Scientist: A methionine lies among the strands that form the binding site on our target, a bacterial iron-only hydrogenase system regulator.

The target sequence is MATTIAVIGIIVEDMSSTPKLNAILHEHRTKIVGRMGLPYRQRGVHVISIVIDAPTEEISALTDRVSELPGVHAKTAYSNVVTDG

The starting minibinder is SLEELKEILAQQIKRLFDFMKEQGWGDKAAEIAAIAGNVIVLLLADYGFVTKEEKKELQNFLKKAIKEKDPDYDIKIDGDKVTIKKVN

Folding the sequences together gives this model.
């Protein structure tokens, strides 16, 4: 099955969702290739980029699951890189 | 402040480059760092945490920071589209 590298951008406005967010990301930890974090403390938000290498369906499901958390929003950008082809 | 955001982005770019090189994805590090940083900037702008002018300045800073880490690649950022070209 082909995988792709994508970036899931996550903005957290409600820090009470952080434990559940971290648990969700932990479930996918073997597929996560990298991470950027940007705490914007002046505005009270954290923004995270998760670099993931997984089948597109798994990436989409993860994005949806994260977006269901209160005060958490996600946007996915796909790269042109295909792995395990 | 905008300068604080730039400093954090530069640190995060370095960390991602180092991690990806360790994982064997060094050839993809510039493109992926550009996408990862741009997604952060787009989210900040889309949710009103930075202005349109600040968004553009952060995007230009991303291109500069990645070029410093990997001069063999040119990065173009046009809104949500990131393209990469090897230049030597």
């Amino acid at each position: 099955m082909a995988t792709t590298i994508a970036v899931i951008g996550i903005i957290v406005e409600d820090m009470s969702s952080t434990p559940k967010l971290n648990a969700i990301l932990h479930e996918h930890r073997t597929k996560i290739v990298g991470r950027m974090g940007l705490p914007y403390r002046q505005r009270g938000v954290h923004v995270i980029s998760i670099v993931i290498d997984a089948p597109t369906e798994e990436i989409s499901a993860l994005t949806d699951r994260v977006s269901e958390l209160p005060g958490v929003h996600a946007k996915t950008a796909y790269s042109n890189v295909v792995t395990d082809g | 402040s905008l300068e604080e955001l730039k400093e954090i982005l530069a640190q995060q770019i370095k960390r991602l480059f180092d991690f990806m090189k360790e994982q064997g994805w060094g050839d993809k590090a510039a493109e992926i760092a550009a996408i990862a940083g741009n997604v952060i900037v787009l989210l900040l702008a889309d949710y009103g945490f930075v202005t349109k002018e600040e968004k553009k300045e952060l995007q230009n800073f991303l291109k500069k920071a990645i070029k410093e880490k990997d001069p063999d690649y040119d990065i173009k950022i046009d809104g949500d589209k990131v393209t990469i070209k090897k230049v030597n």

Colleague: Two binder helices cover those strands, and both reach that methionine, target Met36. Every structure here, like every gain, loss or tie, is computed rather than measured.

Scientist: The starting binder is our first running best. Is its p.Leu43His mutant a poorer binder?

Colleague: Yes, a far poorer one is predicted. Leu43, in binder helix 2, covers target Gly9, Ile10, Ile11 and Val47. Histidine keeps only Gly9 and Ile11, and its compact polar ring probably suits this greasy patch badly.

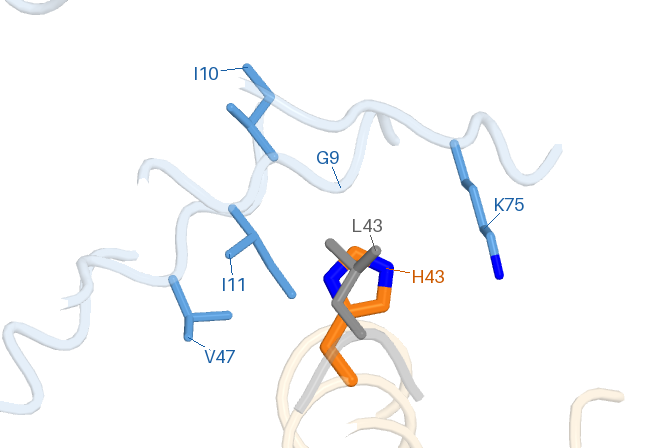
Binder p.Leu43His near target Gly9, Ile10, Ile11 and Val47, with the old side chain gray, the new orange and target residues blue. The close-ups each come from a single predicted structure, whose polar contacts are dashed; only those that persist from model to model count as bonds in the text.

Scientist: Rate p.Gln12Phe + p.Gly37Ala + p.Phe49Asp as positive, negative or null for affinity.

Colleague: Negative, by prediction. The binder shifts, its Phe12 cannot keep glutamine's hydrogen bond to the target Gly37 backbone, and its Ala37 finds no lasting contact. Asp49 forms a salt bridge with target Arg43 but abandons Ile11, Glu13 and Val45. No single replacement can be blamed.

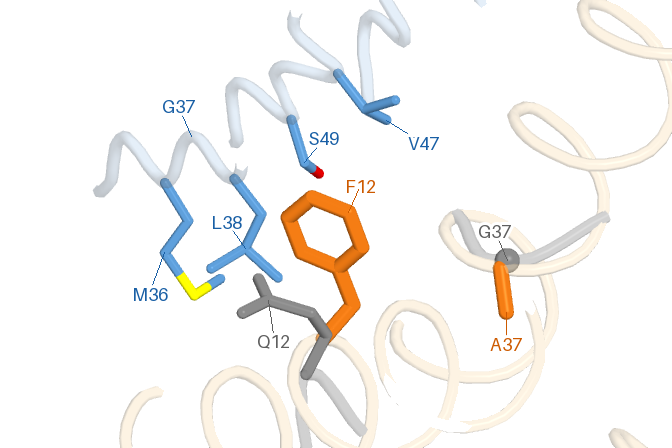
Binder p.Gln12Phe + p.Gly37Ala near target Met36 and Gly37, with the old binder overlaid on the new pose.

Scientist: Does p.Gln12Phe alone make a better or a worse binder?

Colleague: Neither; predicted binding stays comparable. This helix 1 residue trades its bond to target Gly37 for contact with Leu38 and Val47, which may compensate. We keep glutamine.

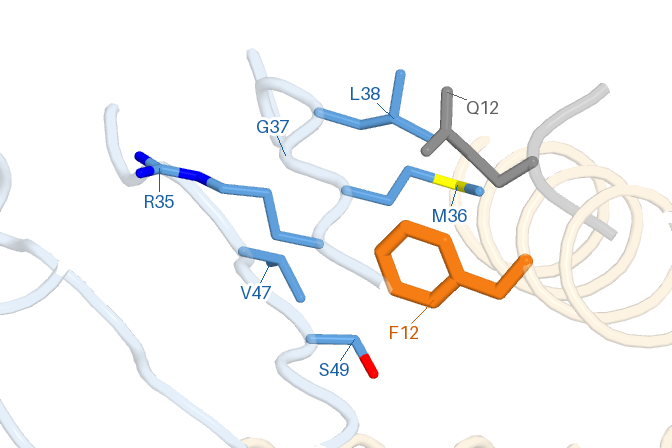
Binder p.Gln12Phe near target Met36, Gly37, Leu38 and Val47.

Scientist: I wonder whether p.Ile40Tyr + p.Tyr47Asn + p.Phe49Leu weakens binding.

Colleague: Yes, weaker binding is expected. Binder Ile40 spans target Met36, Leu38, Val47 and Ser49, but tyrosine retains only Val47. Asn47 hydrogen-bonds to target His73 while losing Ile11, and Leu49 reaches only target Arg43. The combined loss of nonpolar contact is a plausible cause.

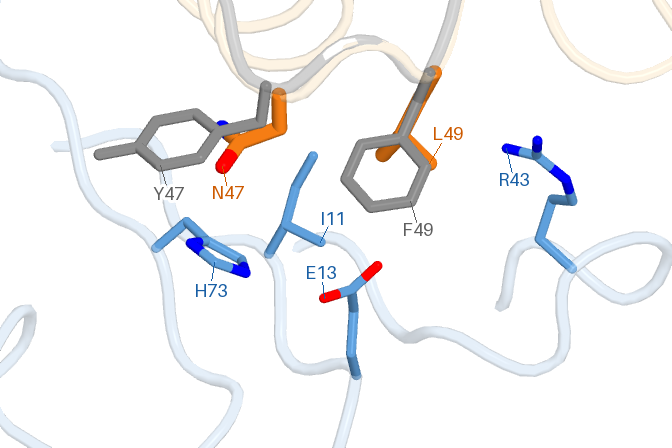
Binder p.Tyr47Asn + p.Phe49Leu near target Ile11, Arg43 and His73, with the old binder overlaid on the new pose.

Scientist: Does p.Leu9Lys compromise recognition of the target?

Colleague: Yes, modelled recognition suffers. Leu9 in binder helix 1 rests against target Leu38, whereas lysine finds no stable partner, perhaps because its charge favors water. Binder Leu5 also loses target Leu38, and binder Gln12 gives up its bond to target Gly37.

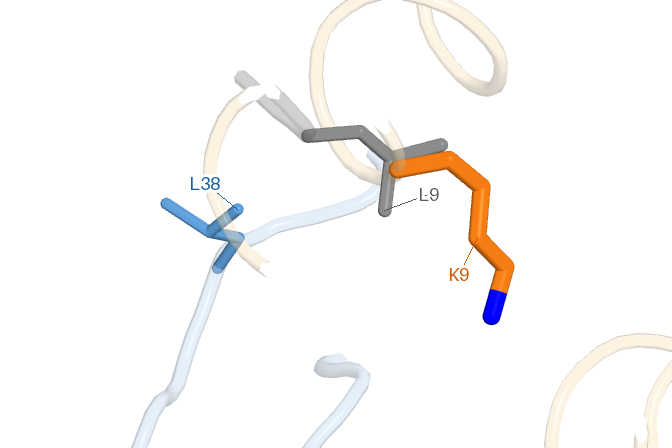
Binder p.Leu9Lys near target Leu38.

Scientist: Would the p.Gly37Ile mutant bind more weakly than the running best, or more strongly?

Colleague: More weakly, by prediction. Binder Gly37, in helix 2, only grazes target Met36. Isoleucine makes fuller contact, but binder Leu9 and Gln12 lose their hold on target Leu38 and Gly37, suggesting that bulk here crowds helix 1.

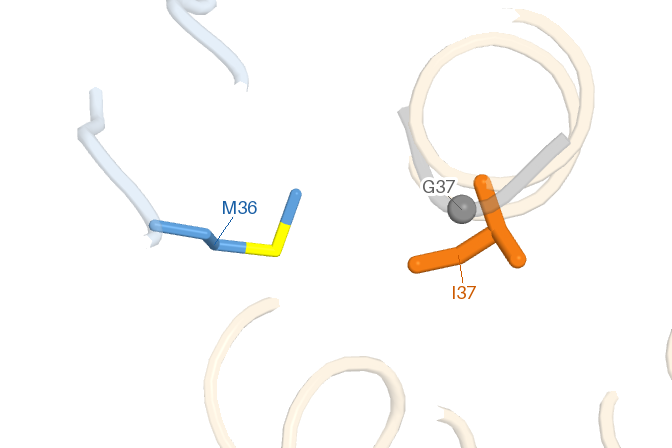
Binder p.Gly37Ile near target Met36.

Scientist: Is the p.Leu5Trp + p.Ile8Trp + p.Phe49Asp mutant a poorer binder?

Colleague: Yes, it is predicted to be poorer. In a shifted pose, Trp5 loses target Leu38 and Trp8 exchanges target Pro39 for Val47. Asp49 again pairs with target Arg43, without the ring's broad contact. Their separate effects are unresolved.

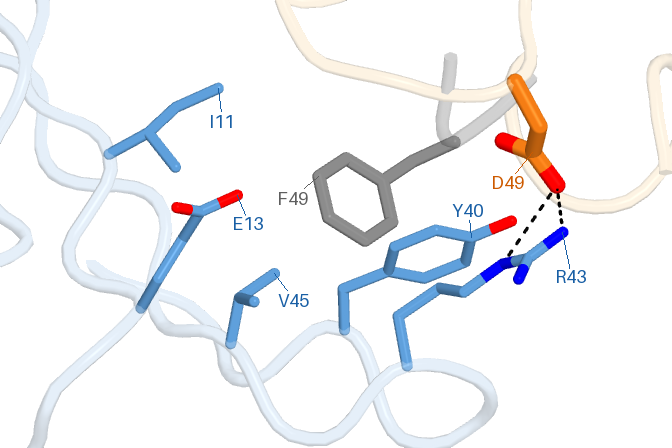
Binder p.Phe49Asp near target Ile11, Tyr40, Arg43 and Val45.

Scientist: Rate p.Leu43Tyr for affinity.

Colleague: Null, as computed. Tyrosine keeps leucine's partners and hydrogen-bonds to the backbone of target Gly9 and His73. Binder Leu44, Tyr47 and Phe49 each lose some contact, possibly cancelling that gain.

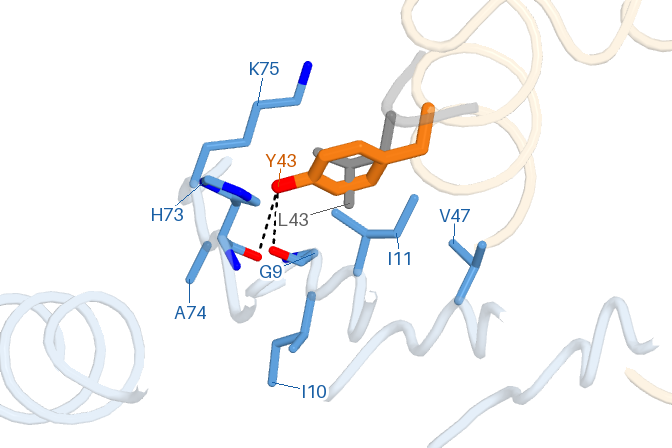
Binder p.Leu43Tyr near target Gly9, Ile11 and His73.

Scientist: Does p.Ala33Phe make a better or a worse binder?

Colleague: A worse one, by prediction. Binder Ala33, in helix 2, brushes target Met36, while phenylalanine makes no lasting contact. Helix 1 rearranges its contacts around target Gly37 and Leu38, perhaps to make room for the ring.

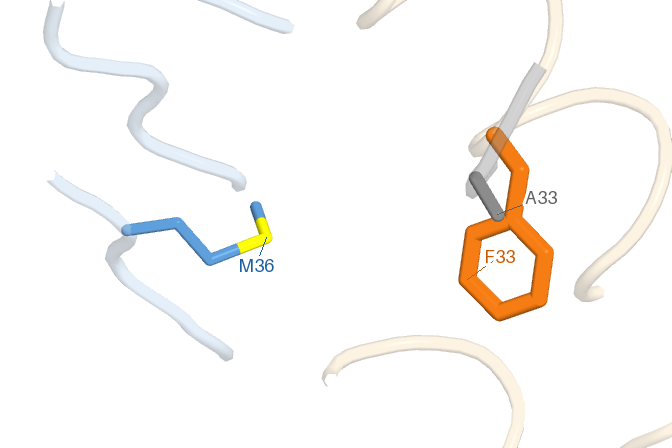
Binder p.Ala33Phe near target Met36.

Scientist: Can you tell me whether p.Leu43Met weakens binding?

Colleague: Not weaker, just equivalent in the model. Flexible, nonpolar methionine covers leucine's patch and extends to target His73 and Lys75, without evident benefit. Leucine stays.

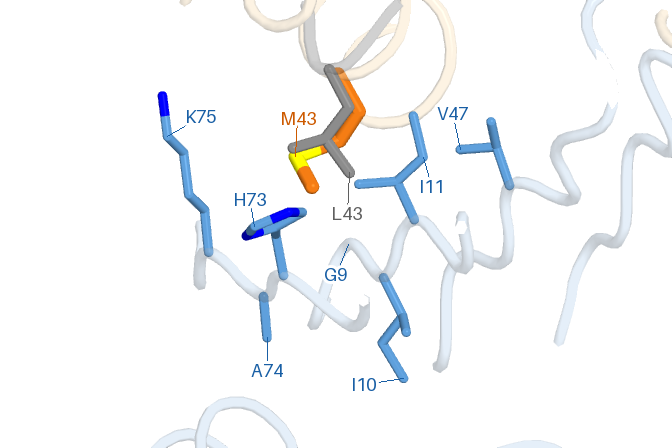
Binder p.Leu43Met near target Ile11, His73 and Lys75.

Scientist: Does p.Ile35Phe compromise recognition?

Colleague: No, predicted recognition is unaffected. This helix 2 position keeps target Val7 and Ser79 and adds Ala77 and Tyr78. Losses elsewhere, at target Ile5, Val33 and Val51, may offset that.

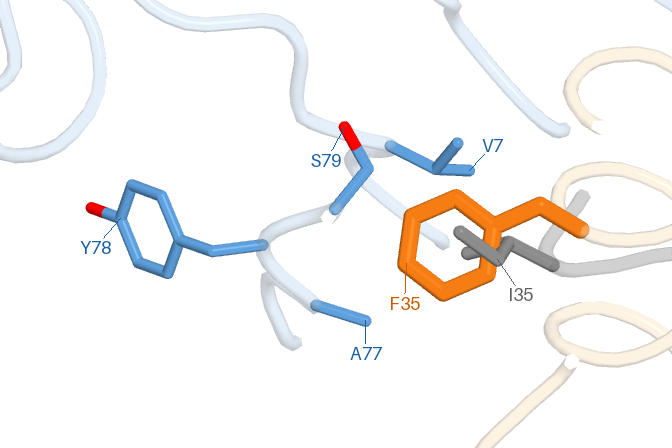
Binder p.Ile35Phe near target Val7, Ala77, Tyr78 and Ser79.

Scientist: Would the p.Ile40Met mutant bind more weakly or more strongly?

Colleague: More strongly, by prediction. From helix 2, methionine retains target Met36, Leu38, Val47 and Ser49 and adds Ile48. Its longer, unbranched chain probably fits the sheet more closely. This becomes the running best.

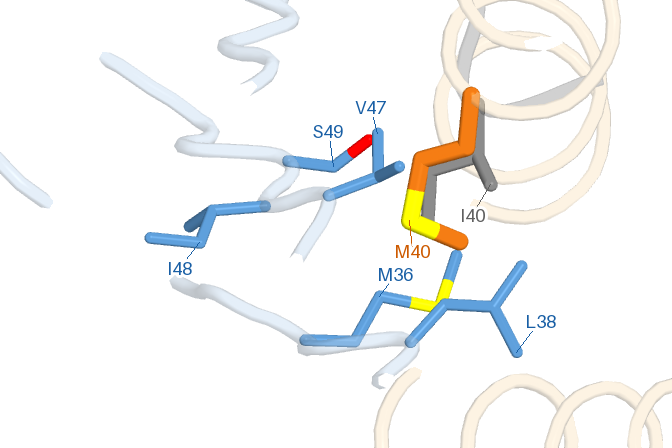
Binder p.Ile40Met near target Met36, Leu38, Val47 and Ile48.

Scientist: Is p.Ala36Gln a poorer binder than that?

Colleague: Yes, poorer as modelled. Binder Ala36 touches target Val7, and its backbone hydrogen-bonds to target Ser49. Glutamine touches both but loses the bond, perhaps by holding helix 2 away.

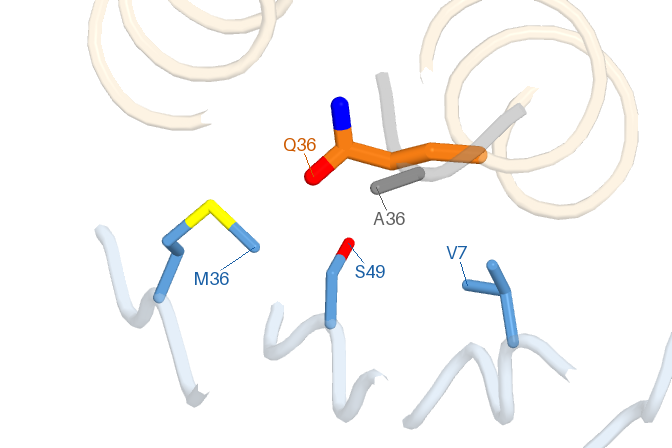
Binder p.Ala36Gln near target Val7, Met36 and Ser49.

Scientist: Rate p.Ser1Gly + p.Gln23Asn + p.Phe49Tyr for affinity.

Colleague: Positive, by prediction. In the binder loop, Tyr49 keeps the ring's contacts, regains target Tyr40 and the backbone bond to Arg43, and adds a hydrogen bond to Glu13. Gly1 bonds through its backbone to target Gln42, which serine was only skimming, while position 23 still has no stable partner. Tyrosine's hydroxyl may help, but its effect is not isolated. All three carry forward.

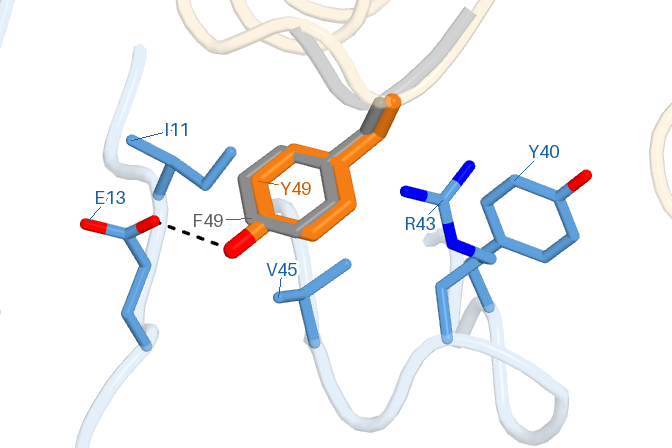
Binder p.Phe49Tyr near target Glu13, Tyr40 and Arg43.

Scientist: Does p.Phe19Gln make a better or a worse binder?

Colleague: A better one is predicted. Phe19 in helix 1 leans on target Val33; glutamine instead meets Gly34 and hydrogen-bonds to the Arg35 backbone. Binder Asn23 now bonds to the target Val33 backbone too. Amides seem to suit this strand's available backbone groups, and this is the new running best.

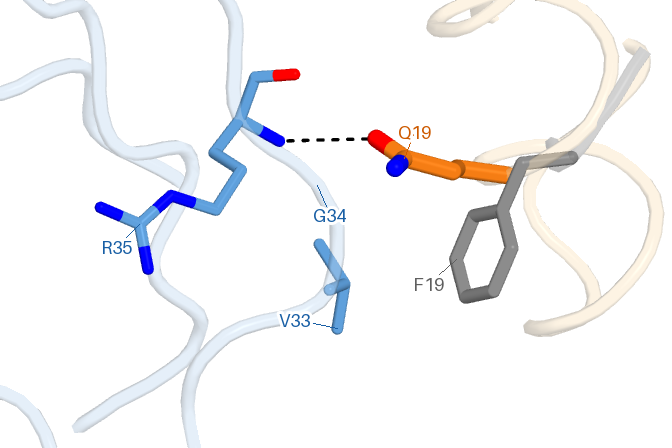
Binder p.Phe19Gln near target Val33, Gly34 and Arg35.

Scientist: I wonder whether p.Ala36Val + p.Leu44Ile + p.Tyr49Gly weakens binding.

Colleague: Yes, far weaker binding is expected. Val36 loses the backbone bond to target Ser49, and Ile44 moves from target Val47 to Leu38 and Tyr40. Gly49 surrenders tyrosine's network, scarcely reaching target Arg43. Any of these could contribute.

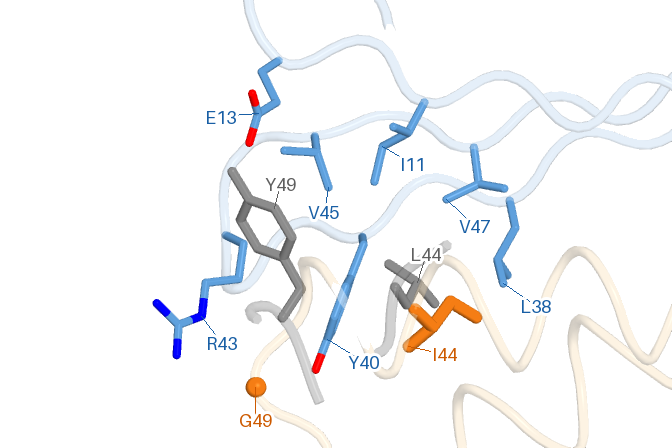
Binder p.Leu44Ile + p.Tyr49Gly near target Glu13, Tyr40, Arg43 and Val47.

Scientist: Does p.Gln12Glu compromise recognition?

Colleague: No, computed recognition is unaffected. Glutamate keeps target Met36 and the Gly37 backbone bond, plausibly because either side chain can accept a hydrogen bond. Glutamine stays.

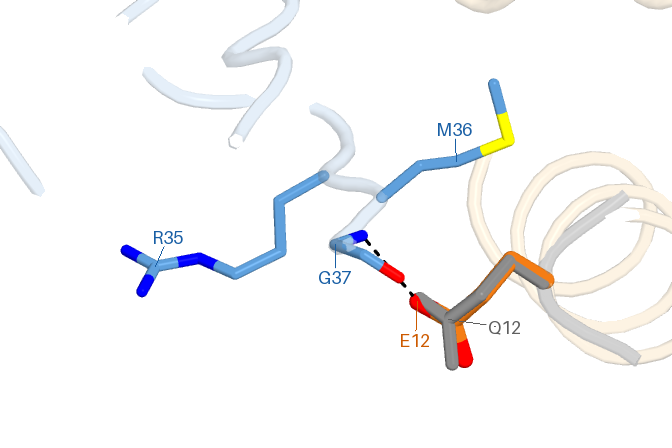
Binder p.Gln12Glu near target Arg35, Met36 and Gly37.

Scientist: Would the p.Ile35Leu + p.Gly37Ile + p.Met40Trp mutant bind more weakly or more strongly?

Colleague: Far more weakly, by prediction. Leu35 loses target Val7, and Trp40 loses target Met36, Ile48 and Ser49. Binder Ile37 meets target Met36 but is unfavorable alone. Crowding is plausible, though each replacement's share is unknown.

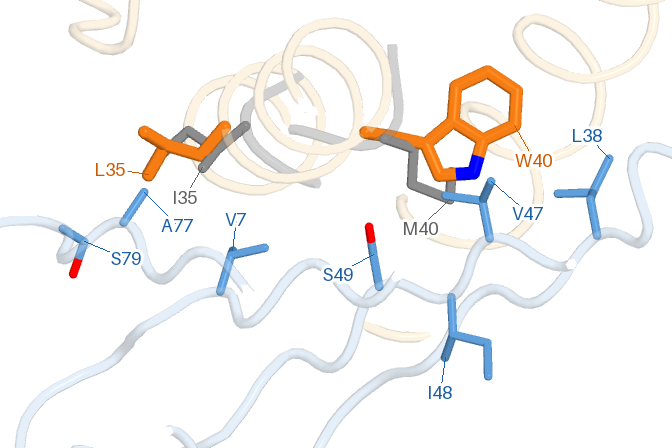
Binder p.Ile35Leu + p.Met40Trp near target Val7, Leu38, Val47 and Ser79.

Scientist: Which design is best overall?

Colleague: The one carrying p.Ser1Gly + p.Phe19Gln + p.Gln23Asn + p.Ile40Met + p.Phe49Tyr, predicted to bind far better than the start.

Its sequence is GLEELKEILAQQIKRLFDQMKENGWGDKAAEIAAIAGNVMVLLLADYGYVTKEEKKELQNFLKKAIKEKDPDYDIKIDGDKVTIKKVN

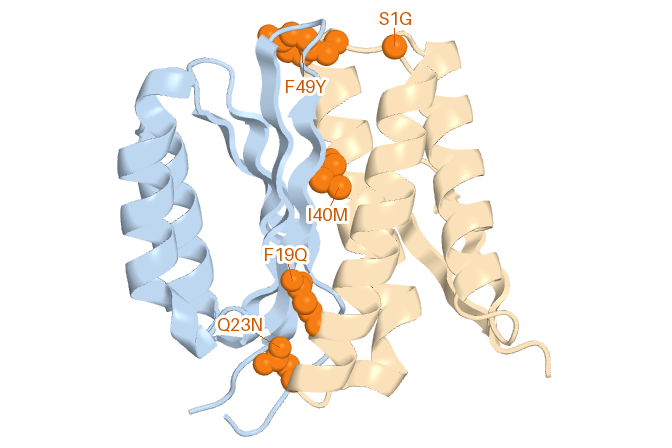
The final complex, with the target pale blue, the binder pale orange and changed side chains as orange spheres.

Scientist: What does this target want from a binder?

Colleague: The predictions favor a nonpolar helix 2 face, with flexible Met40 over target Met36, Leu38 and Val47, and leucine, methionine or tyrosine at binder position 43. On helix 1, they favor Leu9, plus the amides Gln19 and Asn23 along the target backbone, while position 12 accepts glutamine, glutamate or phenylalanine. Loop position 49 appears to want an aromatic ring, with tyrosine also bonding to target Glu13.

They disfavor histidine at binder position 43, lysine at 9, and bulk at 33, 36 or 37. Large rings at 40 and loss of the ring at 49 also look unfavorable, though these appear only alongside other replacements.